Nanobody substitutions against the YcgL domain-containing protein I596_163

The target, the YcgL domain-containing protein I596_163 from Xanthomonadales: MDCFVYKSVRKNDTYIFLRDEEGFDVLPAPLAEQLGELAFVIALQLSPERKLAREDVNVVMRNLHEQGFHLQLPLPDDSFMMGPS

The starting nanobody, numbered sequentially along its chain: EVQLVESGGGLVQPGGSLRLSCAASGRTFGTVLVGWYRQAPGKGRELVAGINLGLSSIGYADSVKGRFTISRDNAKNTLYLQMNSLRPEDTAVYYCAFYKLVYTPSFLGYEGYWGQGTLVTVSS

Modelled complex:
């Protein structure tokens, strides 16, 4: 599964994953407005075996399939960054 | 709105066990983070155990690893905390928390929902 990662220029540490390069039309209008300008970061091939730094690849793939995007925000409490269980 | 009700607190001897429950109701769709916090007298609130649904991962504070177990039952919208080998320093009010991802014209972030807390006292 192809994936295109963009970073919000205005929101710190905020990323959006899309199925299509520059496929921003899938984003809900309130979300697109809050993200503002998006800068391309990387294109990835996703598979169940792929290891992502801060995401479960299966959750990302499900969100891309079901809604066309996956949103990554900074956590509200750094303690949720505890290592794998 | 999400409403959370904690239960299962009480007085227990050192070395004892308690199981806390957090019943969630209302608009729970879109919850991405769930956890148990505690606040001891004169101290700040701290995350004790959490589930990051986005990472499919579970984490514990060092002070409770091996003694506490977080779990959830999605069918019942209920979060649990099994507390074993309790110590006097575990005495606190325990709160469950649910976080939803929210995007509106004026806000992008997490919105946290909290219960009223349940008191756990570990004393001989």
């Amino acid at each position: 599964m192809d994936c295109f990662v963009y970073k919000s220029v205005r929101k710190n540490d905020t990323y959006i994953f899309l199925r299509d390069e520059e496929g921003f039309d899938v984003l809900p209008a309130p979300l697109a407005e809050q993200l503002g300008e998006l800068a391309f970061v990387i294109a990835l091939q996703l598979s169940p075996e792929r290891k992502l730094a801060r995401e479960d690849v299966n959750v990302v793939m499900r969100n891309l399939h079901e809604q066309g995007f996956h949103l990554q925000l900074p956590l509200p409490d750094d303690s949720f960054m505890m290592g794998p269980s | 709105e999400v409403q959370l009700v904690e239960s299962g607190g009480g007085l227990v001897q050192p070395g004892g066990s308690l199981r806390l429950s957090c019943a969630a109701s209302g608009r729970t769709f879109g919850t991405v983070l769930v956890g148990w916090y505690r606040q001891a007298p004169g101290k700040g609130r701290e995350l004790v155990a959490g589930i990051n649904l986005g990472l499919s991962s579970i984490g514990y504070a060092d002070s409770v690893k091996g003694r506490f177990t977080i779990s959830r039952d999605n069918a019942k919208n209920t979060l649990y905390l099994q507390m074993n080998s309790l110590r006097p320093e575990d005495t606190a009010v325990y709160y469950c928390a649910f976080y939803k991802l929210v995007y509106t014209p004026s806000f992008l972030g997490y919105e946290g929902y909290w219960g009223q807390g349940t008191l756990v006292t570990v004393s001989s």

Every structure here, and every verdict on whether binding rises, falls or holds, is computed rather than measured.

Q: Tell me plainly: is Gly30→Asn + Gly109→Trp in the nanobody predicted to help or harm binding?

A: Harm. The substitutions put side chains on flexible glycines in CDR1 and CDR3. Neither version has a dependable placement on the target, so contacts cannot explain the loss. The starting design remains the current lead.

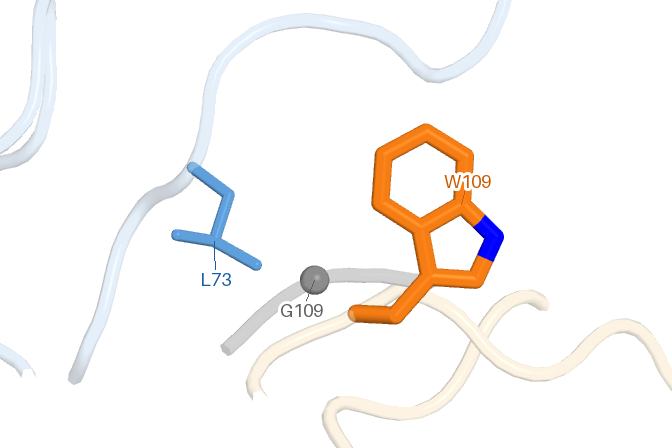
Gly109→Trp beside target Leu73, with the old side chain gray, the new one orange and the target's residues blue. In every panel, a dashed line is a polar contact in that particular model; a bond that most other predictions lack is treated as absent in the text.

Q: Is Ile58→Thr + Pro105→Arg worth pursuing?

A: Not for binding, which is predicted to be about unchanged. CDR2 becomes more polar and CDR3 trades a rigid proline for a positive charge, but the model still settles on no clear complex. The pair is left behind.

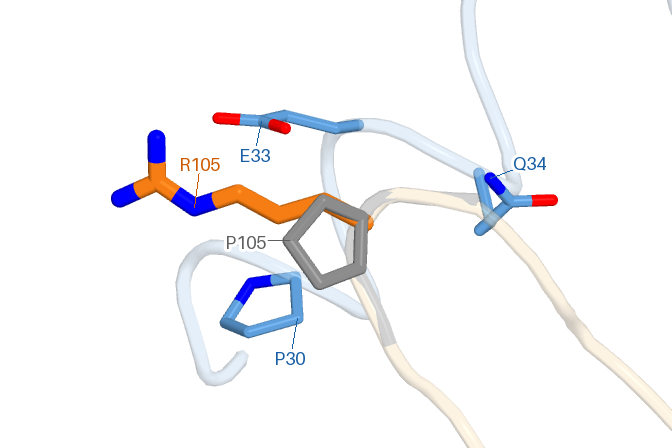
Pro105→Arg with target Pro30, Glu33 and Gln34.

Q: Would swapping the current lead for Ile58→Gly + Pro105→Lys + Gly109→Ser improve predicted binding?

A: No, it is a setback. Losing a branched side chain in CDR2 and a proline in CDR3 could loosen both loops, but with the docking uncertain before and after, that is only a guess.

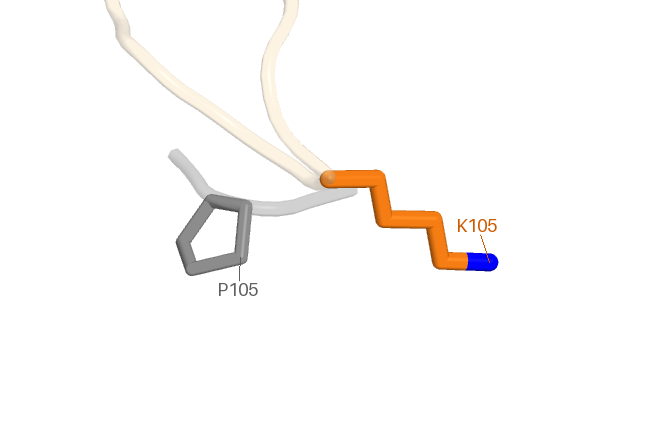
Pro105→Lys, with the old binder laid onto the new pose and no target residue near enough to draw.

Q: Is modelled binding preserved with Ser57→Ala + Thr104→Ser?

A: Yes, essentially. These mild substitutions remove a hydroxyl from CDR2 and a methyl from CDR3. The nanobody's position stays unresolved, and the current lead stands.

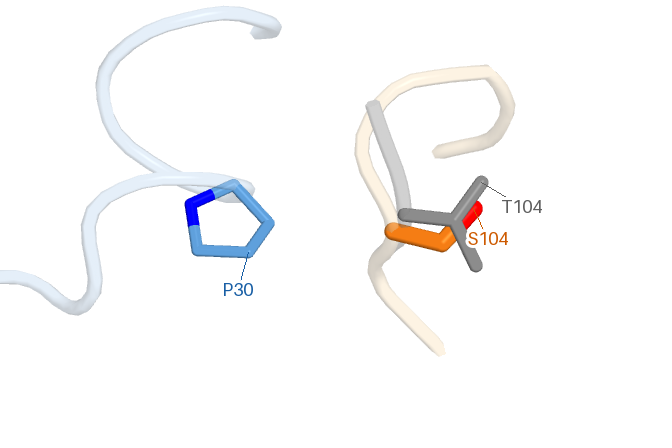
Thr104→Ser next to target Pro30.

Q: Assume Ser56→Tyr + Ile58→Asp + Thr104→Leu is introduced. Is binding predicted to drop?

A: Yes. CDR2 gains an aromatic ring and a negative charge, and CDR3 a larger hydrophobic group. Neither design docks convincingly, so there are no contacts to say which substitution is responsible.

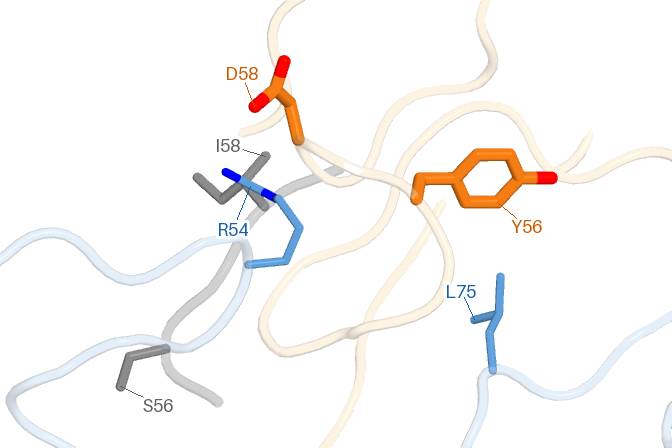
Ser56→Tyr + Ile58→Asp near target Arg54 and Leu75, with the old binder laid onto the new pose.

Q: Does Val34→Met + Tyr99→Arg + Pro105→Arg help or harm predicted binding?

A: It helps, and the variant becomes the current lead. A well-defined complex now appears. In CDR3, Arg99 rests against target Pro76 and forms a salt bridge with target Asp78. Arg105 pairs with target Glu33 and makes a backbone hydrogen bond to target Gln34. Met34, in CDR1, has no consistent contact.

Two positive charges meeting two acidic residues plausibly fix the loop's position. Yet Arg105 brought no gain when paired with Thr58, so the credit belongs to this combination.

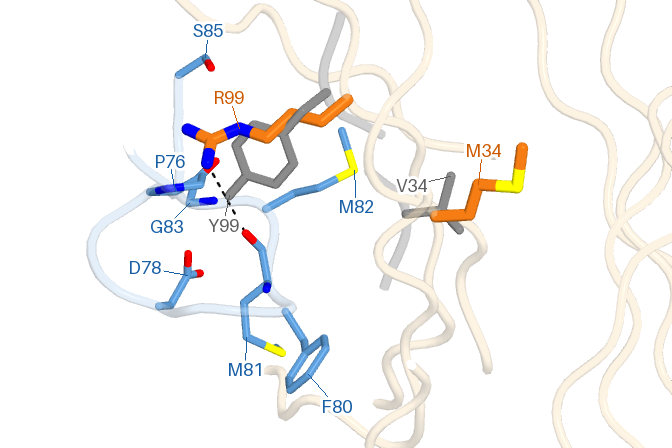
Tyr99→Arg + Val34→Met with target Pro76, Asp78, Phe80 and Met81 among the residues drawn.

Q: Is Gly54→Asn + Leu101→Ile worth pursuing?

A: Yes, it is predicted to bind better, and both substitutions carry forward. In CDR2, Asn54 keeps the main-chain hydrogen bond that glycine made with target Asp56. In CDR3, Leu101 lay against target Leu71 and Leu73, while Ile101 keeps only Leu73. The contacts do not explain the gain, though either new residue might restrain its loop.

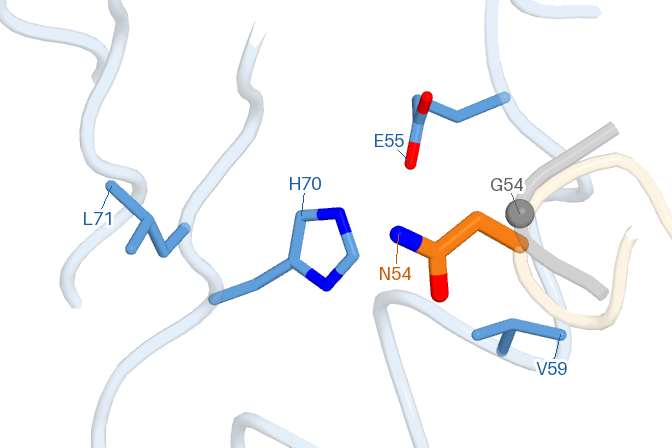
Gly54→Asn with target Glu55, Val59, His70 and Leu71.

Q: Would replacing the current lead with Gly109→Leu + Tyr110→Leu improve modelled binding?

A: No, it is a large setback. In CDR3, Gly109 only grazes target Leu73, but Tyr110 lies across target Leu73, Leu75 and Pro76 and hydrogen-bonds to the backbone of Pro74. With two leucines the complex loses its definition. Leucine has neither tyrosine's broad ring nor its hydroxyl, making position 110 the likelier cause, although it is not tested alone.

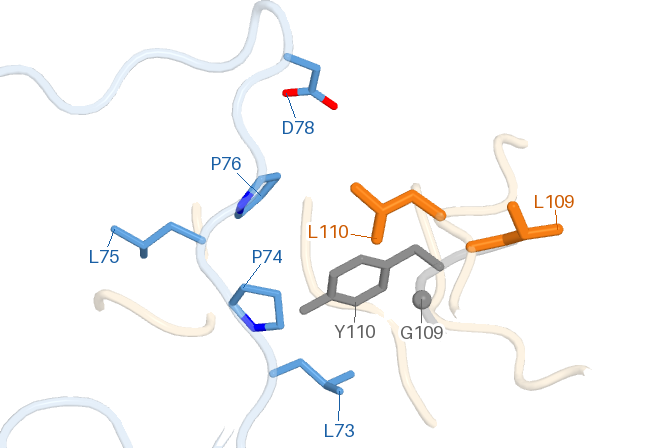
Tyr110→Leu + Gly109→Leu along target Leu73, Pro74, Leu75, Pro76 and Asp78.

Q: Is predicted binding preserved with Ser106→Leu + Phe107→Tyr?

A: Yes, essentially, and the current lead stays. Both CDR3 positions just brush target Gln34, before and after. They seem to sit at the rim of the interface, where a bigger hydrophobic group or an added hydroxyl finds little to engage.

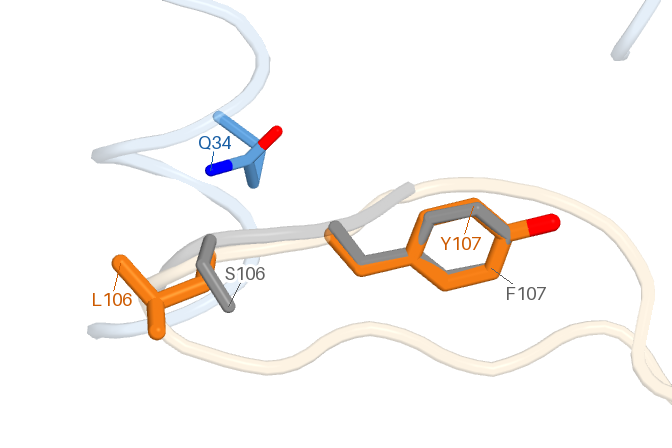
Phe107→Tyr + Ser106→Leu beside target Gln34.

Q: Suppose Ser57→Lys + Gly109→Trp is introduced. Is binding predicted to drop?

A: No, it is predicted to rise, giving a new current lead. Where Gly109 skimmed target Leu73, Trp109 packs against target Pro74, and aromatic rings often sit well on proline. In CDR2, position 57 trades a faint touch on target Gly83 for one on Pro84, and nanobody Leu55 gains contact with target Leu75.

The added hydrophobic packing may explain the gain, though the two substitutions are not separated. Trp109 was part of a losing pair in the first step, so it may need an already positioned CDR3.

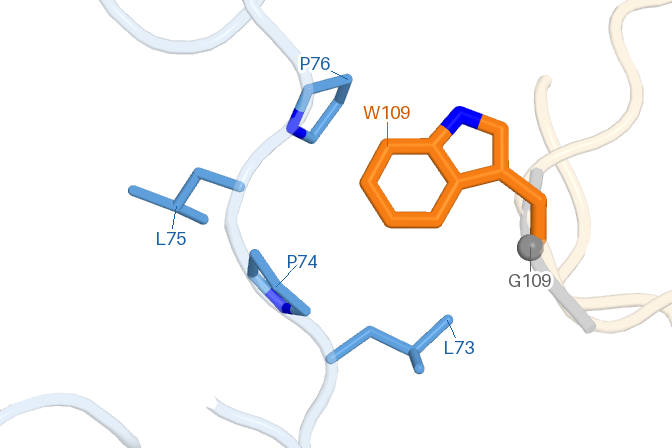
Gly109→Trp with target Leu73, Pro74, Leu75 and Pro76.

Q: Plainly, is Met34→Trp + Ile51→Gln expected to help or harm binding?

A: Harm, by a wide margin. Neither original residue, in CDR1 and CDR2 respectively, holds a steady contact, and Trp34 and Gln51 only graze target Phe80 and Met81. Nanobody Phe29 gains packing on target Gln67, but nanobody Leu33 loses target Pro76. Positions 34 and 51 usually face a nanobody's core, so extra bulk or a polar amide may distort the loops above them.

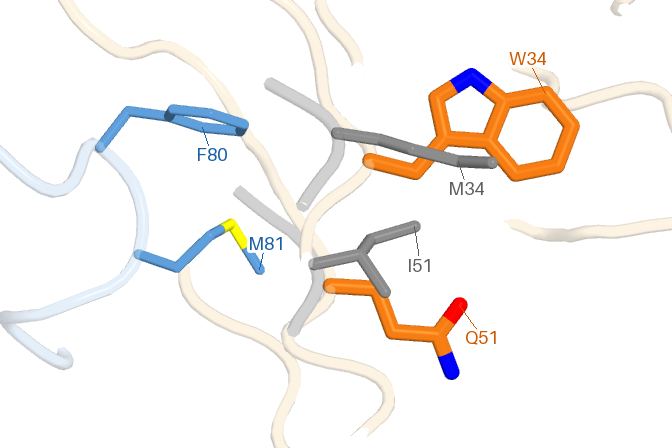
Ile51→Gln + Met34→Trp near target Phe80 and Met81.

Q: Is the Ser56→Thr + Leu108→Phe variant worth pursuing?

A: No, it is predicted to bind far worse. Ser56 in CDR2 sits against target Asp56 and hydrogen-bonds to it, while Leu108 in CDR3 nestles among target Leu31, Gln34 and Leu73. The variant has no reliable placement. Both substitutions preserve chemical character but add bulk, suggesting that at least one of these sites is a close fit.

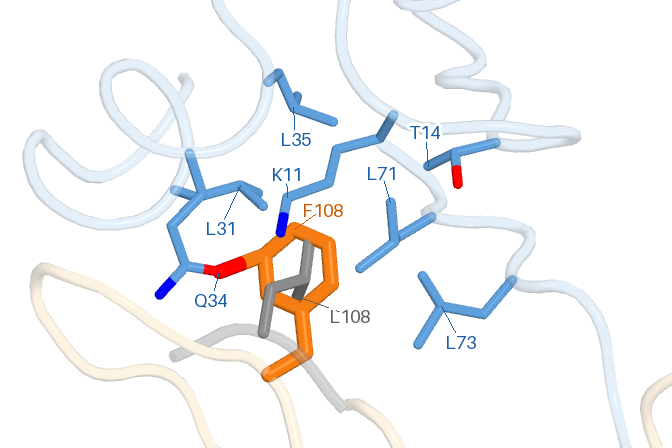
Leu108→Phe with target Leu31, Gln34, Leu35, Leu71 and Leu73 among the residues drawn.

Q: Would exchanging the current lead for Leu53→Pro + Leu55→Ala improve predicted binding?

A: No, it is a major setback. In CDR2, Leu53 lightly touches target Val59 and Leu55 packs on target Leu75, whereas the variant no longer docks clearly. Alanine is probably too short to reach that leucine, and proline may bend the backbone beside Asn54's hydrogen bond. Either could be enough.

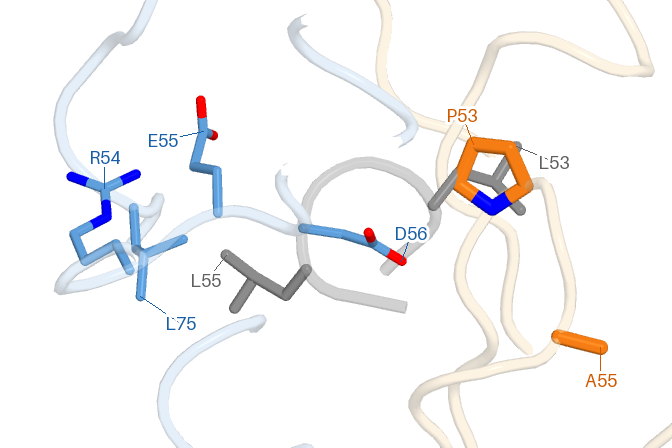
Leu55→Ala + Leu53→Pro near target Arg54, Glu55, Asp56 and Leu75, with the variant laid onto the earlier design's pose.

Q: Is modelled binding preserved with Leu33→Arg + Ile51→Leu?

A: No, it is reduced. Leu33 in CDR1 rests on target Pro76. Arg33 instead lies against target Phe80 and Met81 and hydrogen-bonds to the Phe80 backbone. Position 51 makes no lasting contact either way.

The nanobody shifts, bringing its Asn52 onto target Phe80 and its Ile101 onto target Leu71. However, its Leu55 leaves target Leu75, and its Arg72 approaches target Arg62, a like charge. Those costs apparently outweigh the new contacts.

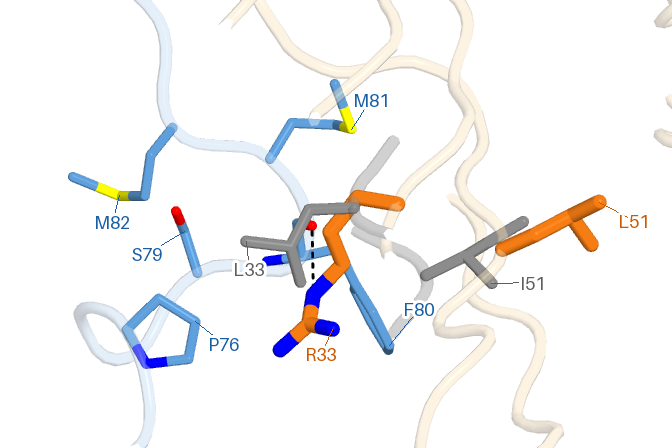
Leu33→Arg + Ile51→Leu with target Pro76, Ser79, Phe80, Met81 and Met82.

Q: Assume Thr104→Ile + Ser106→Asp + Phe107→Leu is introduced. Is binding predicted to drop?

A: Yes, steeply, and the complex becomes uncertain. All three original CDR3 residues only skim target Gln34, with Thr104 also brushing target Pro30, so lost contacts explain little. Asp106 may be repelled by target Glu33, or the loop may need a ring at 107, where tyrosine was tolerated.

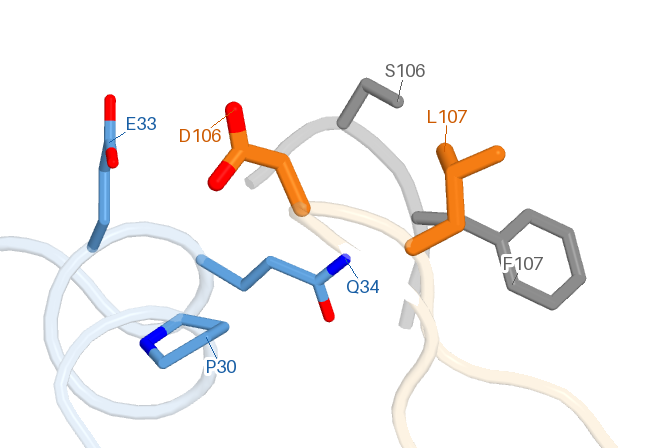
Ser106→Asp + Phe107→Leu near target Pro30, Glu33 and Gln34.

Q: Tell me whether Gly50→Phe + Phe107→Leu helps or harms predicted binding.

A: It harms it greatly. Gly50 in CDR2 has no regular contact and Phe107 only a slight one with target Gln34, yet the variant finds no settled position. A ring at 50 could crowd the space near target Met81. Leu107 now appears in two large losses, which casts suspicion on it without isolating it.

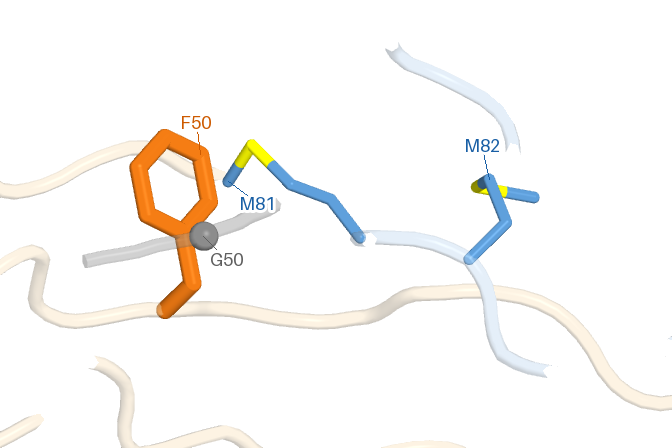
Gly50→Phe beside target Met81 and Met82.

Q: Is Asn54→Gly + Gly59→Phe worth pursuing?

A: No, predicted binding is much weaker. Restoring glycine at 54 keeps the main-chain bond to target Asp56, and position 59, also in CDR2, stays out of steady contact. The nanobody nevertheless shifts: its Tyr37 gains target Met81, while its Leu33 and Leu55 lose target Pro76 and Leu75. A looser loop or the new bulk may be displacing these hydrophobic contacts.

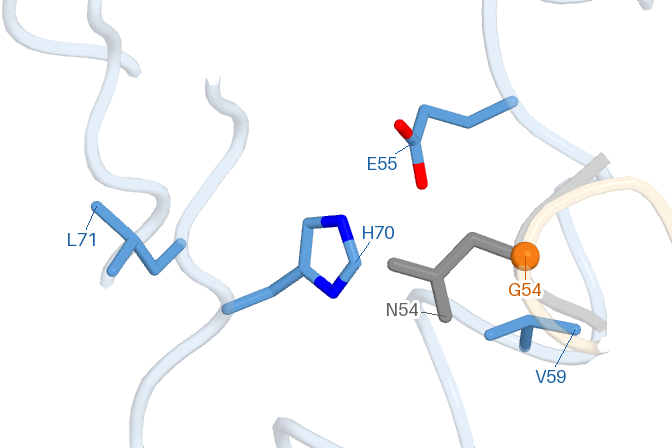
Asn54→Gly with target Glu55, Val59, His70 and Leu71.

Q: Would swapping the current lead for Gly30→Asn + Phe98→Tyr improve predicted binding?

A: Yes, it is an improvement, and both substitutions are kept. Neither position 30 in CDR1 nor 98 in CDR3 consistently touches the target, before or after. Nanobody Trp109 does gain packing on target Leu73, hinting at an indirect adjustment of CDR3. Asn30 and Trp109, unfavorable together in the starting design, now coexist in the current lead.

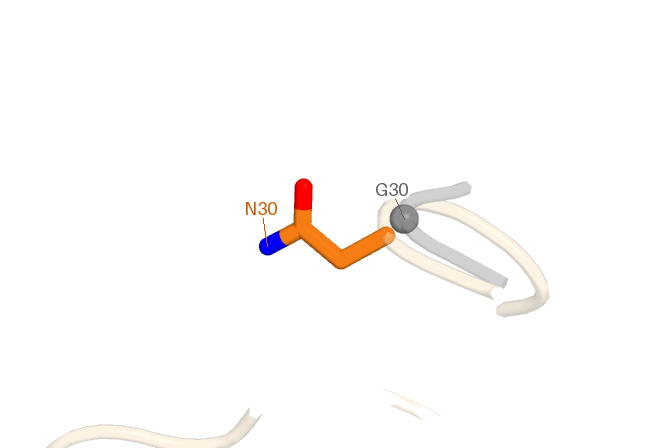
Gly30→Asn, with no target residue close enough to draw.

Q: Which design comes out best overall?

A: This last one, which has a confidently modelled interface and is predicted to bind far better than the start. It carries Gly30→Asn + Val34→Met + Gly54→Asn + Ser57→Lys + Phe98→Tyr + Tyr99→Arg + Leu101→Ile + Pro105→Arg + Gly109→Trp.

Its sequence: EVQLVESGGGLVQPGGSLRLSCAASGRTFNTVLMGWYRQAPGKGRELVAGINLNLSKIGYADSVKGRFTISRDNAKNTLYLQMNSLRPEDTAVYYCAYRKIVYTRSFLWYEGYWGQGTLVTVSS

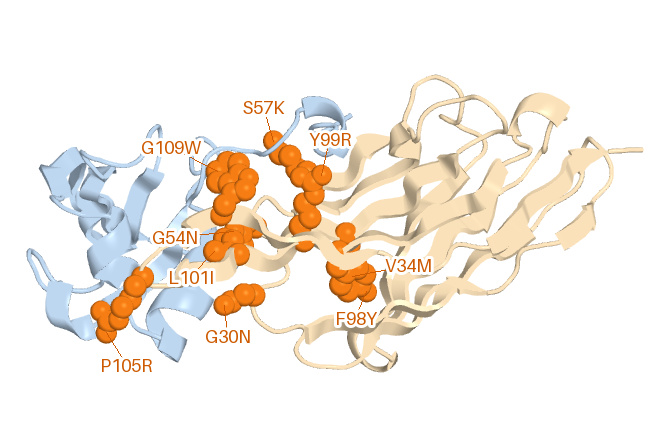
The whole final complex, with the target pale blue, the binder pale orange and side chains that differ from the start as orange spheres.

Q: What does this target want from a binder?

A: The predictions favor hydrophobic cover for the target's loop from Leu73 to Pro76. The nanobody supplies aromatic Trp109 and Tyr110, the latter also hydrogen-bonding to the backbone of target Pro74, along with aliphatic Leu33, Leu55 and Ile101. Its Leu108 bridges target Leu73 and the helical Leu31 and Gln34, and its Tyr103 covers target Pro28 and Leu31. Framework Leu47 meets target Phe80, while nanobody Asn52, Leu55 and Lys57 gather on target Met81.

Around that patch, the models favor a positive arginine at 105 for target Glu33, and Asn54 with a small serine at 56 for hydrogen bonds to target Asp56. Arg99 pairs with target Asp78 when the complex first takes shape, but that bridge is not among the final contacts.

Since substitutions always came in groups, the cautions are inferences. The predictions disfavor added bulk at nanobody positions 34, 50, 56, 59 and 108, proline at 53, a shortened 55, arginine at 33, glutamine at 51, an acid at 106, and losing the rings at 107 or 110. They favor keeping the packing on target Leu75 and Pro76 over trading it for new contacts elsewhere.